# Side-chain changes in a minibinder against a ribosomal subunit interface protein

The target was the ribosomal subunit interface protein from Saccharophagus degradans.

Target sequence: MIVSIAFRDSAEDAALRYTVAAECMSFARVNDTITRIEVAFRQSDIAPTQIAHCHIAIYLSNQTKVDCSAQHCSEEAAFYLAVEYALNKLFRLQTVKKRTRNGVKSLA

Starting binder sequence: NNETEFTLDFVELIKFILEYAEENDVSAAELKKIIKYAYDLADSARDSDNDPEAIDDVLKLLEKAEKKLEKLENQ

Predicted complex (target, then binder):
């Protein structure tokens, strides 16, 4: 698994890097087919408000890609929203993959 | 000039997390979780073609993290 963390038009923050790194470890425990995670932060240039953007891309060993984006007033808040979206997508894909792999879905 | 990028493989990711936890305040519960995850990942990395010096660095950091956890639990 490779993790890429990019700060685009924003200052790097060691605490934020740690938060992202720790969450990426948690992704690996949820789904062992993850090969790469890309996290990118960007500040929006919308005056007079400052809006942080976070984009998460997750690459799976079956070449499936999950993309999520979120916005918030801070980079950390935008990241946690994007994580929530990414986890929901991963769980849905993992459920579909198990059904396809086993040929079994809920029999009801 | 505000564009920076960090690319970490699995071993570098674990090393960064453990170094941060050594230098900063983390709860005993978070540290315990990190230690467990790091051991599981280091065992997987040992079975692959990873740099043995990097794995040794991780194991040394894990020992320090375990000592810190013991101190936190004895407070």

All structures and shifts in binding described here were predicted by computation, and none was measured.

## The second helix and the strand

The first candidate, Y37N in the binder's second helix, was predicted to boost binding. Tyr37 had rested against the target's Met25 and Arg29. Asn37 kept the Met25 contact, gave up Arg29 and formed a hydrogen bond with target Ser26, while the binder's Leu41 replaced its Phe10 against target Ala28. A short amide probably suited this partly polar stretch of the target helix better than a bulky ring. Y37N became part of the parent sequence, the best design so far and the basis for the next change.

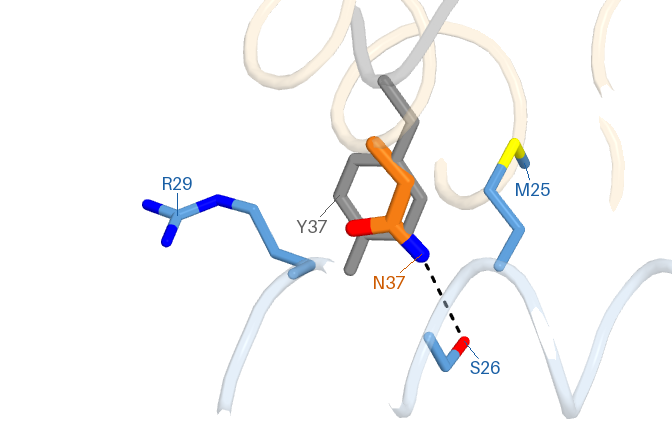
Y37N beside target Met25, Ser26 and Arg29, with the old side chain in gray, the new one in orange and target residues in blue. The close-ups each come from a single predicted structure, whose polar contacts are dashed; the text follows the consensus of the predictions, so the two can differ.

With E30D, in the same helix, predicted binding stayed about level, so the change was not kept. Glu30 had hydrogen-bonded to target Tyr18, whereas aspartate, one methylene shorter, found no lasting partner. The binder's Val26 met Tyr18 instead, so the bond may have been either minor or compensated.

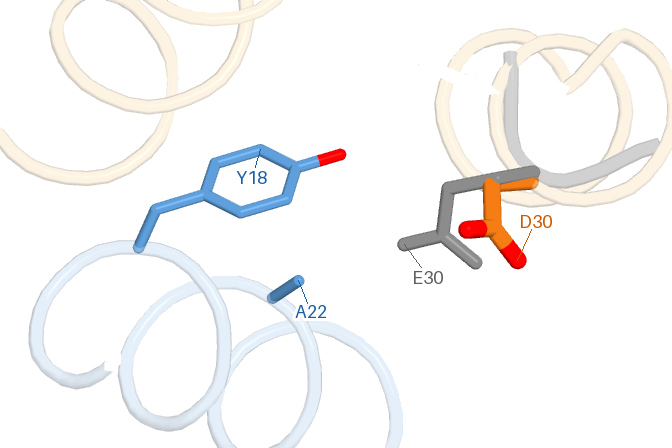
E30D with target Tyr18 and Ala22.

T4A, in the binder's strand, made no real difference to the modelled interaction and was set aside. Alanine preserved the backbone hydrogen bond to target Phe7, which does not involve the side chain. The binder's Glu3 lost its contact with target Arg8 at no evident cost.

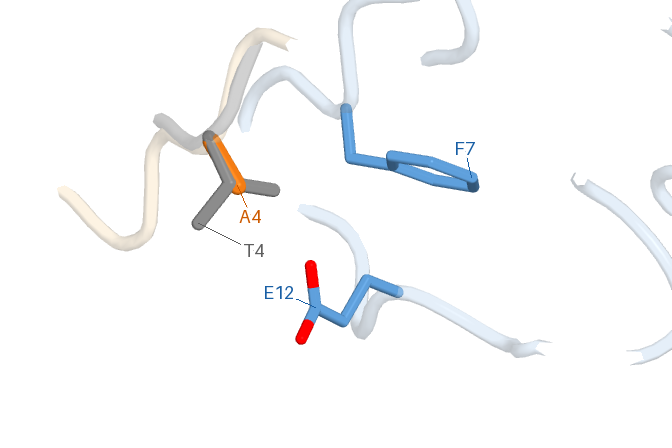
T4A near target Phe7 and Glu12.

Back in the second helix, N37F was expected to reduce affinity sharply. Phe37 touched target Met25, Ala28 and Arg29, but it could not hydrogen-bond to Ser26, and the binder's Leu41 lost both Met25 and Ala28. The ring apparently gained its contacts at a neighbour's expense. Asparagine, having outperformed both aromatic residues here, stayed.

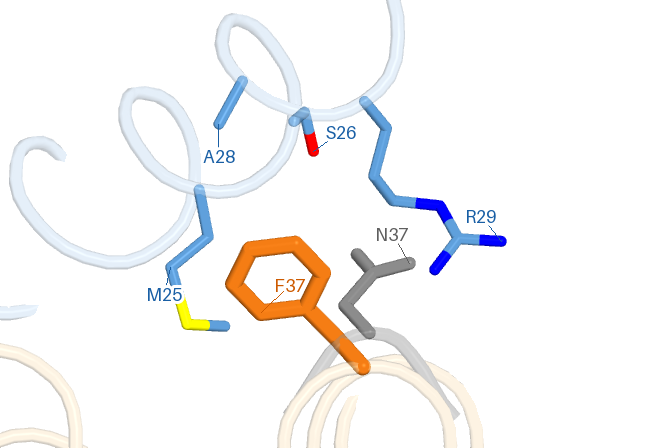
N37F among target Met25, Ser26, Ala28 and Arg29.

## The first helix and the adjoining strand

L13R, in the binder's first helix, made predicted binding much weaker and was rejected. Leu13 had nestled among target Val3, Ala21 and Met25, a nonpolar patch where the target's strand meets its helix. The arginine variant could not be placed reliably on the target. A likely reason is that this patch offered a long, charged side chain neither room nor a counter-charge.

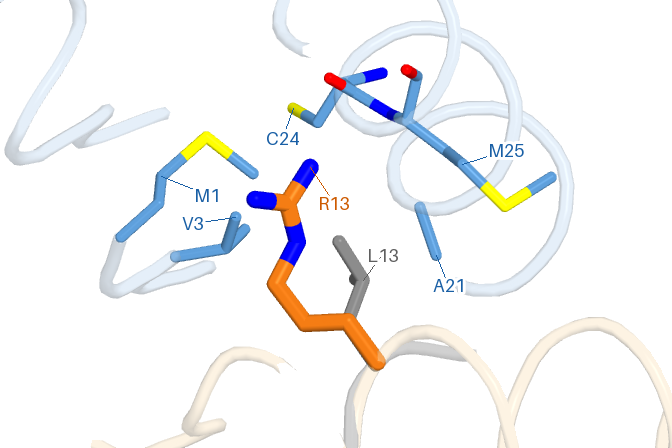
L13R laid onto the parent's pose, with target Met1, Val3, Ala21, Cys24 and Met25.

The strand change F6W left expected affinity essentially unchanged. Like Phe6, tryptophan formed a backbone hydrogen bond with target Ile5 and lay against Phe7, Glu12 and Arg17. It also leaned on Ile5, while the binder's Glu3 came near the similarly charged target Asp9. The site seemed to accept a larger ring without rewarding it, and Phe6 remained.

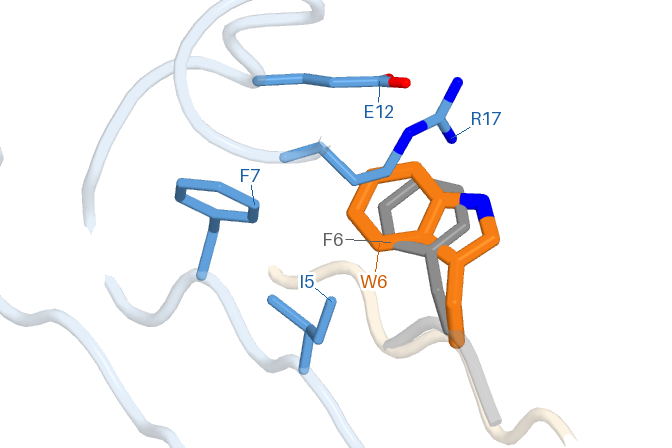
F6W with target Ile5, Phe7, Glu12 and Arg17.

With I17M, in the first helix, the modelled interface deteriorated, and the change was dropped. Methionine kept isoleucine's contacts with target Ala21, Ala22 and Met25 and added Tyr18. The binder's Phe10 and Ile14 also reached Met25, and its Tyr20 reached target Ala14. In the second helix, however, Asn37 lost its bond to target Ser26, and Leu41 came away from Met25 and Ala28. Those losses, also seen with N37F, may have outweighed the gains.

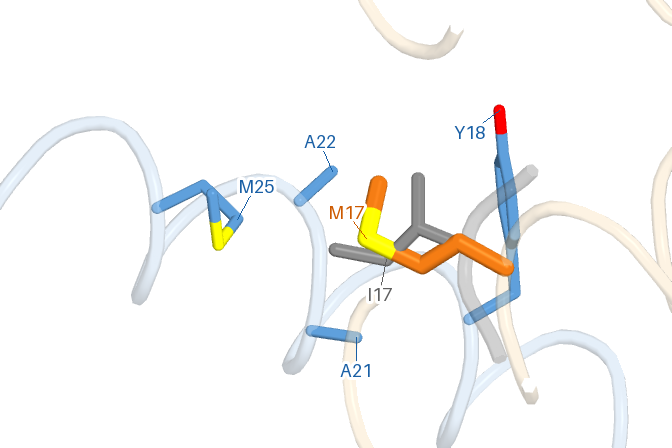
I17M facing target Tyr18, Ala21, Ala22 and Met25.

A21V, one turn further along the binder's first helix, was expected to enhance affinity. The alanine had made no consistent contact with the target. Valine reached target Tyr18, and the binder's Ile17 now touched that residue too. The two extra methyl groups plausibly filled a gap beside the aromatic ring. A21V joined Y37N in the parent sequence.

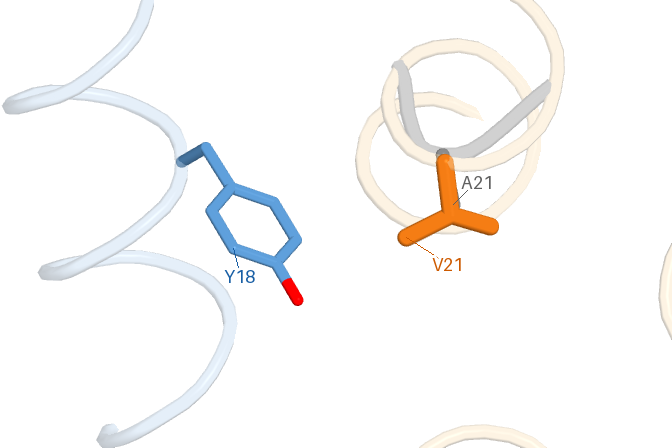
A21V next to target Tyr18.

E5N, in the strand, had little effect on predicted binding and was not adopted. Asparagine reproduced glutamate's hydrogen bond to target Ser4 and its contact with Ala6, and the binder's Thr7 gained a bond to Ser4 as well. The negative charge therefore seemed unnecessary.

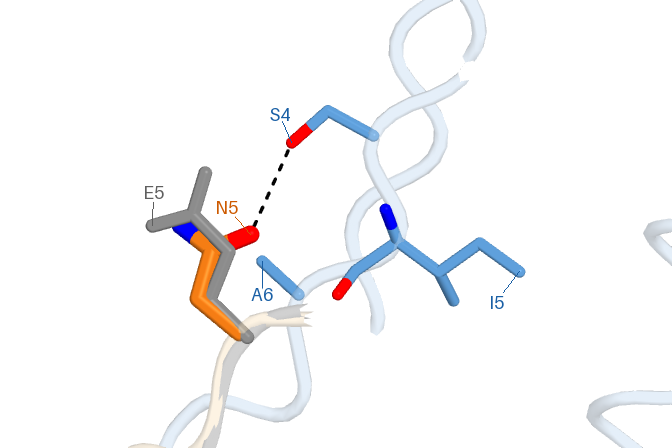
E5N across from target Ser4, Ile5 and Ala6.

After F16Y, in the first helix, the modelled interaction was about as strong as before. Tyrosine held on to target Arg17 and Ala21, but neither it nor the binder's Ile17 still touched Tyr18. The added hydroxyl found no hydrogen-bond partner on the target, and the parent sequence kept Phe16.

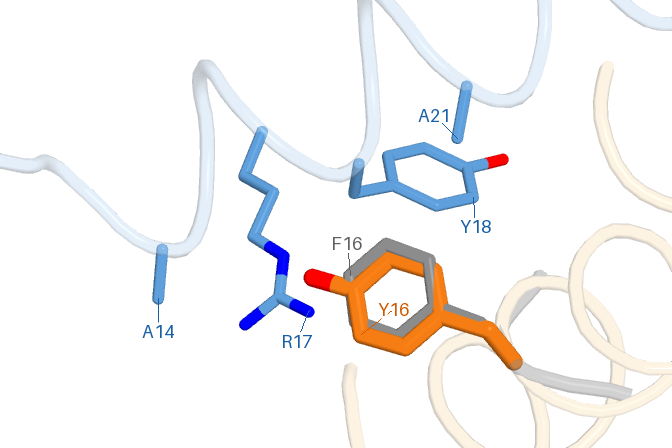
F16Y with target Ala14, Arg17, Tyr18 and Ala21.

## The polar rim

K33R, in the second helix, was predicted to leave binding much the same. Lys33 had only grazed target Glu23 and Ser26, whereas arginine formed a salt bridge with the former and a hydrogen bond with the latter. Such bonds compete with water and restrict a flexible side chain, which might explain the lack of benefit. The change was not carried forward.

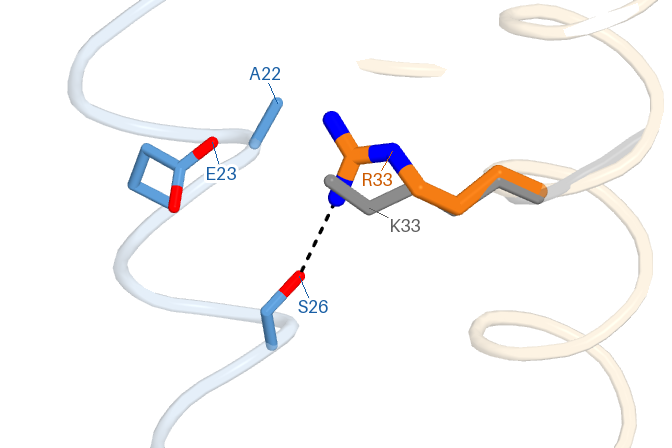
K33R near target Ala22, Glu23 and Ser26.

At the binder's N-terminus, N1A did not appreciably alter expected affinity and was also left out. Asn1 had made a hydrogen bond involving the backbone with target Asp9, which alanine merely brushed. Chain ends are often mobile, so that bond was perhaps worth little.

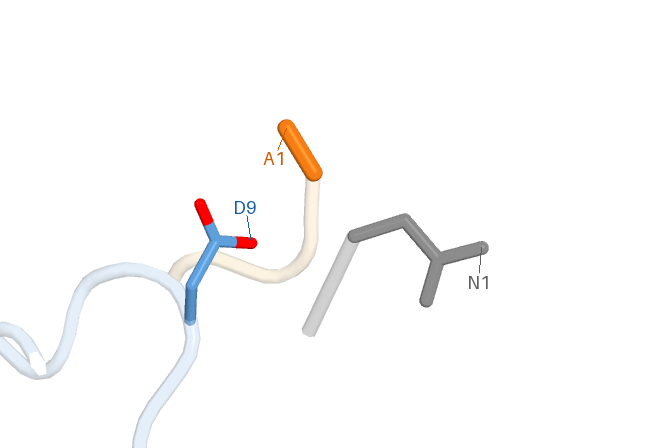
N1A beside target Asp9.

## The nonpolar face of the first helix

I17W was predicted to diminish binding severely. Ile17 had fitted against target Tyr18, Ala21, Ala22 and Met25, but with tryptophan no dependable arrangement of the complex emerged. Alanines let helices approach closely, probably leaving too little space for an indole ring. With methionine also having fared worse, the site appeared to prefer the compact, branched isoleucine, which was retained.

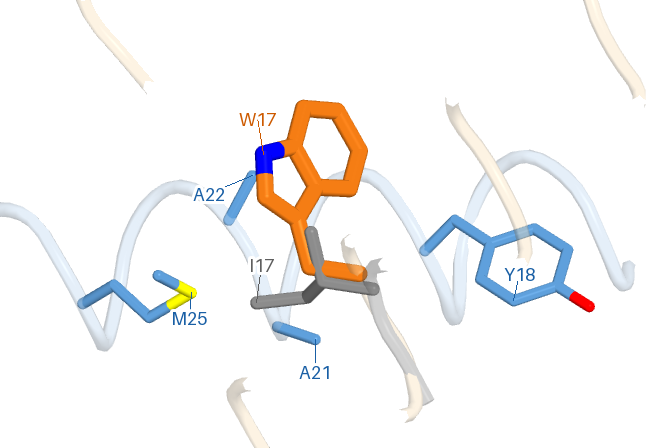
I17W laid onto the parent's pose, with target Tyr18, Ala21, Ala22 and Met25.

With F10L, at the start of the same helix, the modelled interaction got stronger. Leucine preserved the backbone hydrogen bond to target Met1 but lacked the packing that phenylalanine had made against that residue. Nothing new appeared elsewhere, so the contacts did not explain the gain. F10L entered the parent sequence alongside Y37N and A21V.

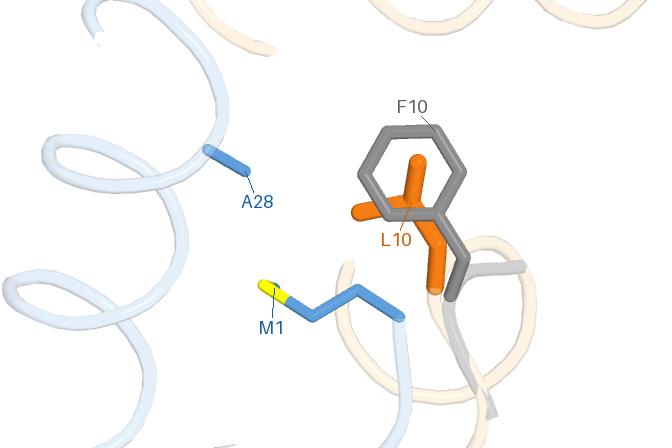
F10L with target Met1 and Ala28.

## Acidic side chains on the strand and second helix

D9S, in the binder's strand, left predicted binding about where it was and was not kept. The aspartate had only skimmed target Met1 and Ile2, and serine skimmed Met1 alone. Neither seemed engaged enough to matter.

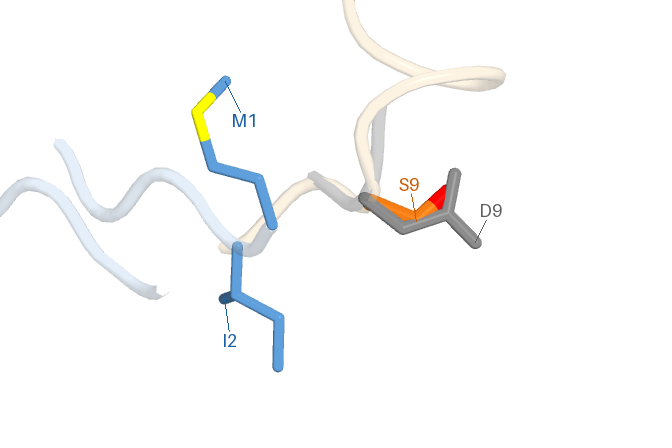
D9S near target Met1 and Ile2.

For D40A, in the second helix, the modelled interface neither improved nor deteriorated noticeably. Alanine still touched target Arg29 but lost aspartate's salt bridge to it. Meanwhile, the binder's Lys36 no longer sat close to that arginine, so a lost attraction and a relieved repulsion may have cancelled. Asp40 stayed.

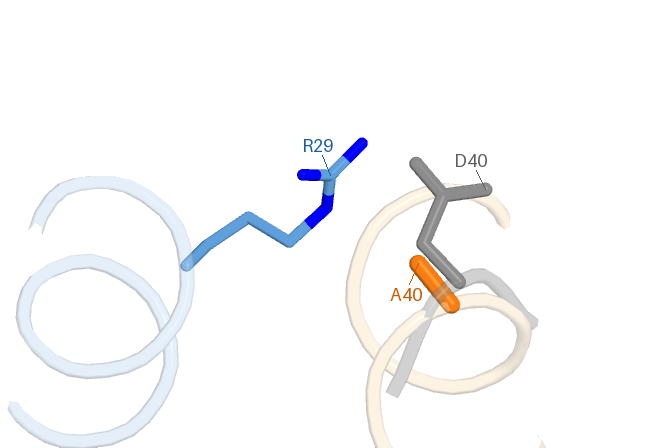
D40A beside target Arg29.

E5H, in the strand, was expected to have little effect on affinity. Histidine kept the contact with target Ala6 and lost the hydrogen bond to Ser4, while the binder's Glu3 gained a salt bridge with target Arg8. Together with E5N, this suggested a position tolerant of different polar side chains. The parent sequence retained Glu5.

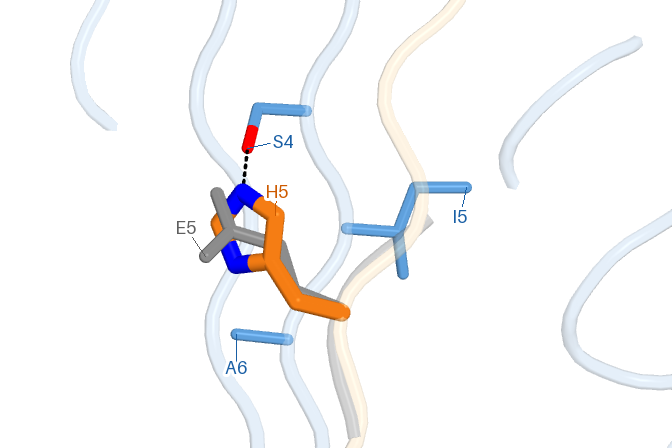
E5H across from target Ser4, Ile5 and Ala6.

## The whole interface

The best design overall carried F10L/A21V/Y37N, and its predicted binding was much stronger than that of the starting design, with a confidently modelled interface.

Final binder sequence: NNETEFTLDLVELIKFILEYVEENDVSAAELKKIIKNAYDLADSARDSDNDPEAIDDVLKLLEKAEKKLEKLENQ

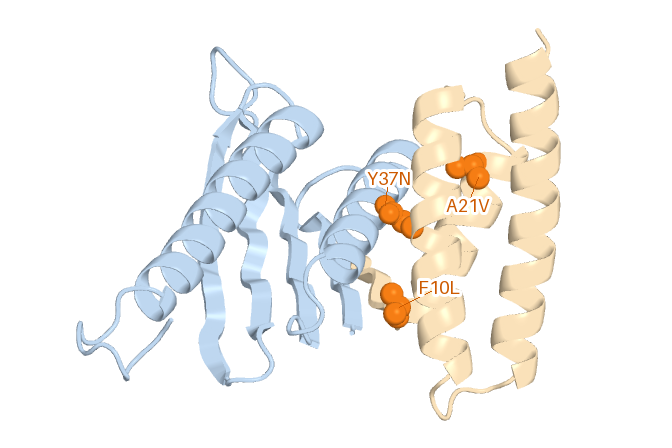
The final complex, with the target in pale blue, the binder in pale orange and the side chains changed by F10L/A21V/Y37N as orange spheres.

The predictions favored a binder that paired a strand with the target's N-terminal strand and laid two helices over the neighbouring target helix. Binder Asn2, Thr4, Phe6, Leu8 and Leu10 made backbone hydrogen bonds with target Asp9, Phe7, Ile5, Val3 and Met1, respectively. The side-chain changes tried at binder positions 4, 5, 6 and 9 were all about neutral, consistent with pairing driven by the backbone. At position 10, leucine was preferred to phenylalanine.

Against the target helix, the predictions favored closely fitted nonpolar side chains. Binder Leu13 and Ile17 covered the patch around target Ala21 and Met25, while binder Phe16, Tyr20 and Val21 gathered around target Tyr18. Valine did better than alanine at binder position 21, and either phenylalanine or tyrosine served at 16. In the second helix, the preferred arrangement had a small polar residue, Asn37, bonding to target Ser26, with binder Ile34, Ala38 and Leu41 around target Met25.

The predictions argued against arginine at binder position 13, longer or bulkier side chains at 17, and aromatic rings at 37. Extra contacts were a poor trade when they came with loss of the Ser26 bond and of Leu41's fit against the target. Adding or removing a salt bridge or hydrogen bond at the rim, at binder positions 1, 30, 33 and 40, hardly moved predicted affinity.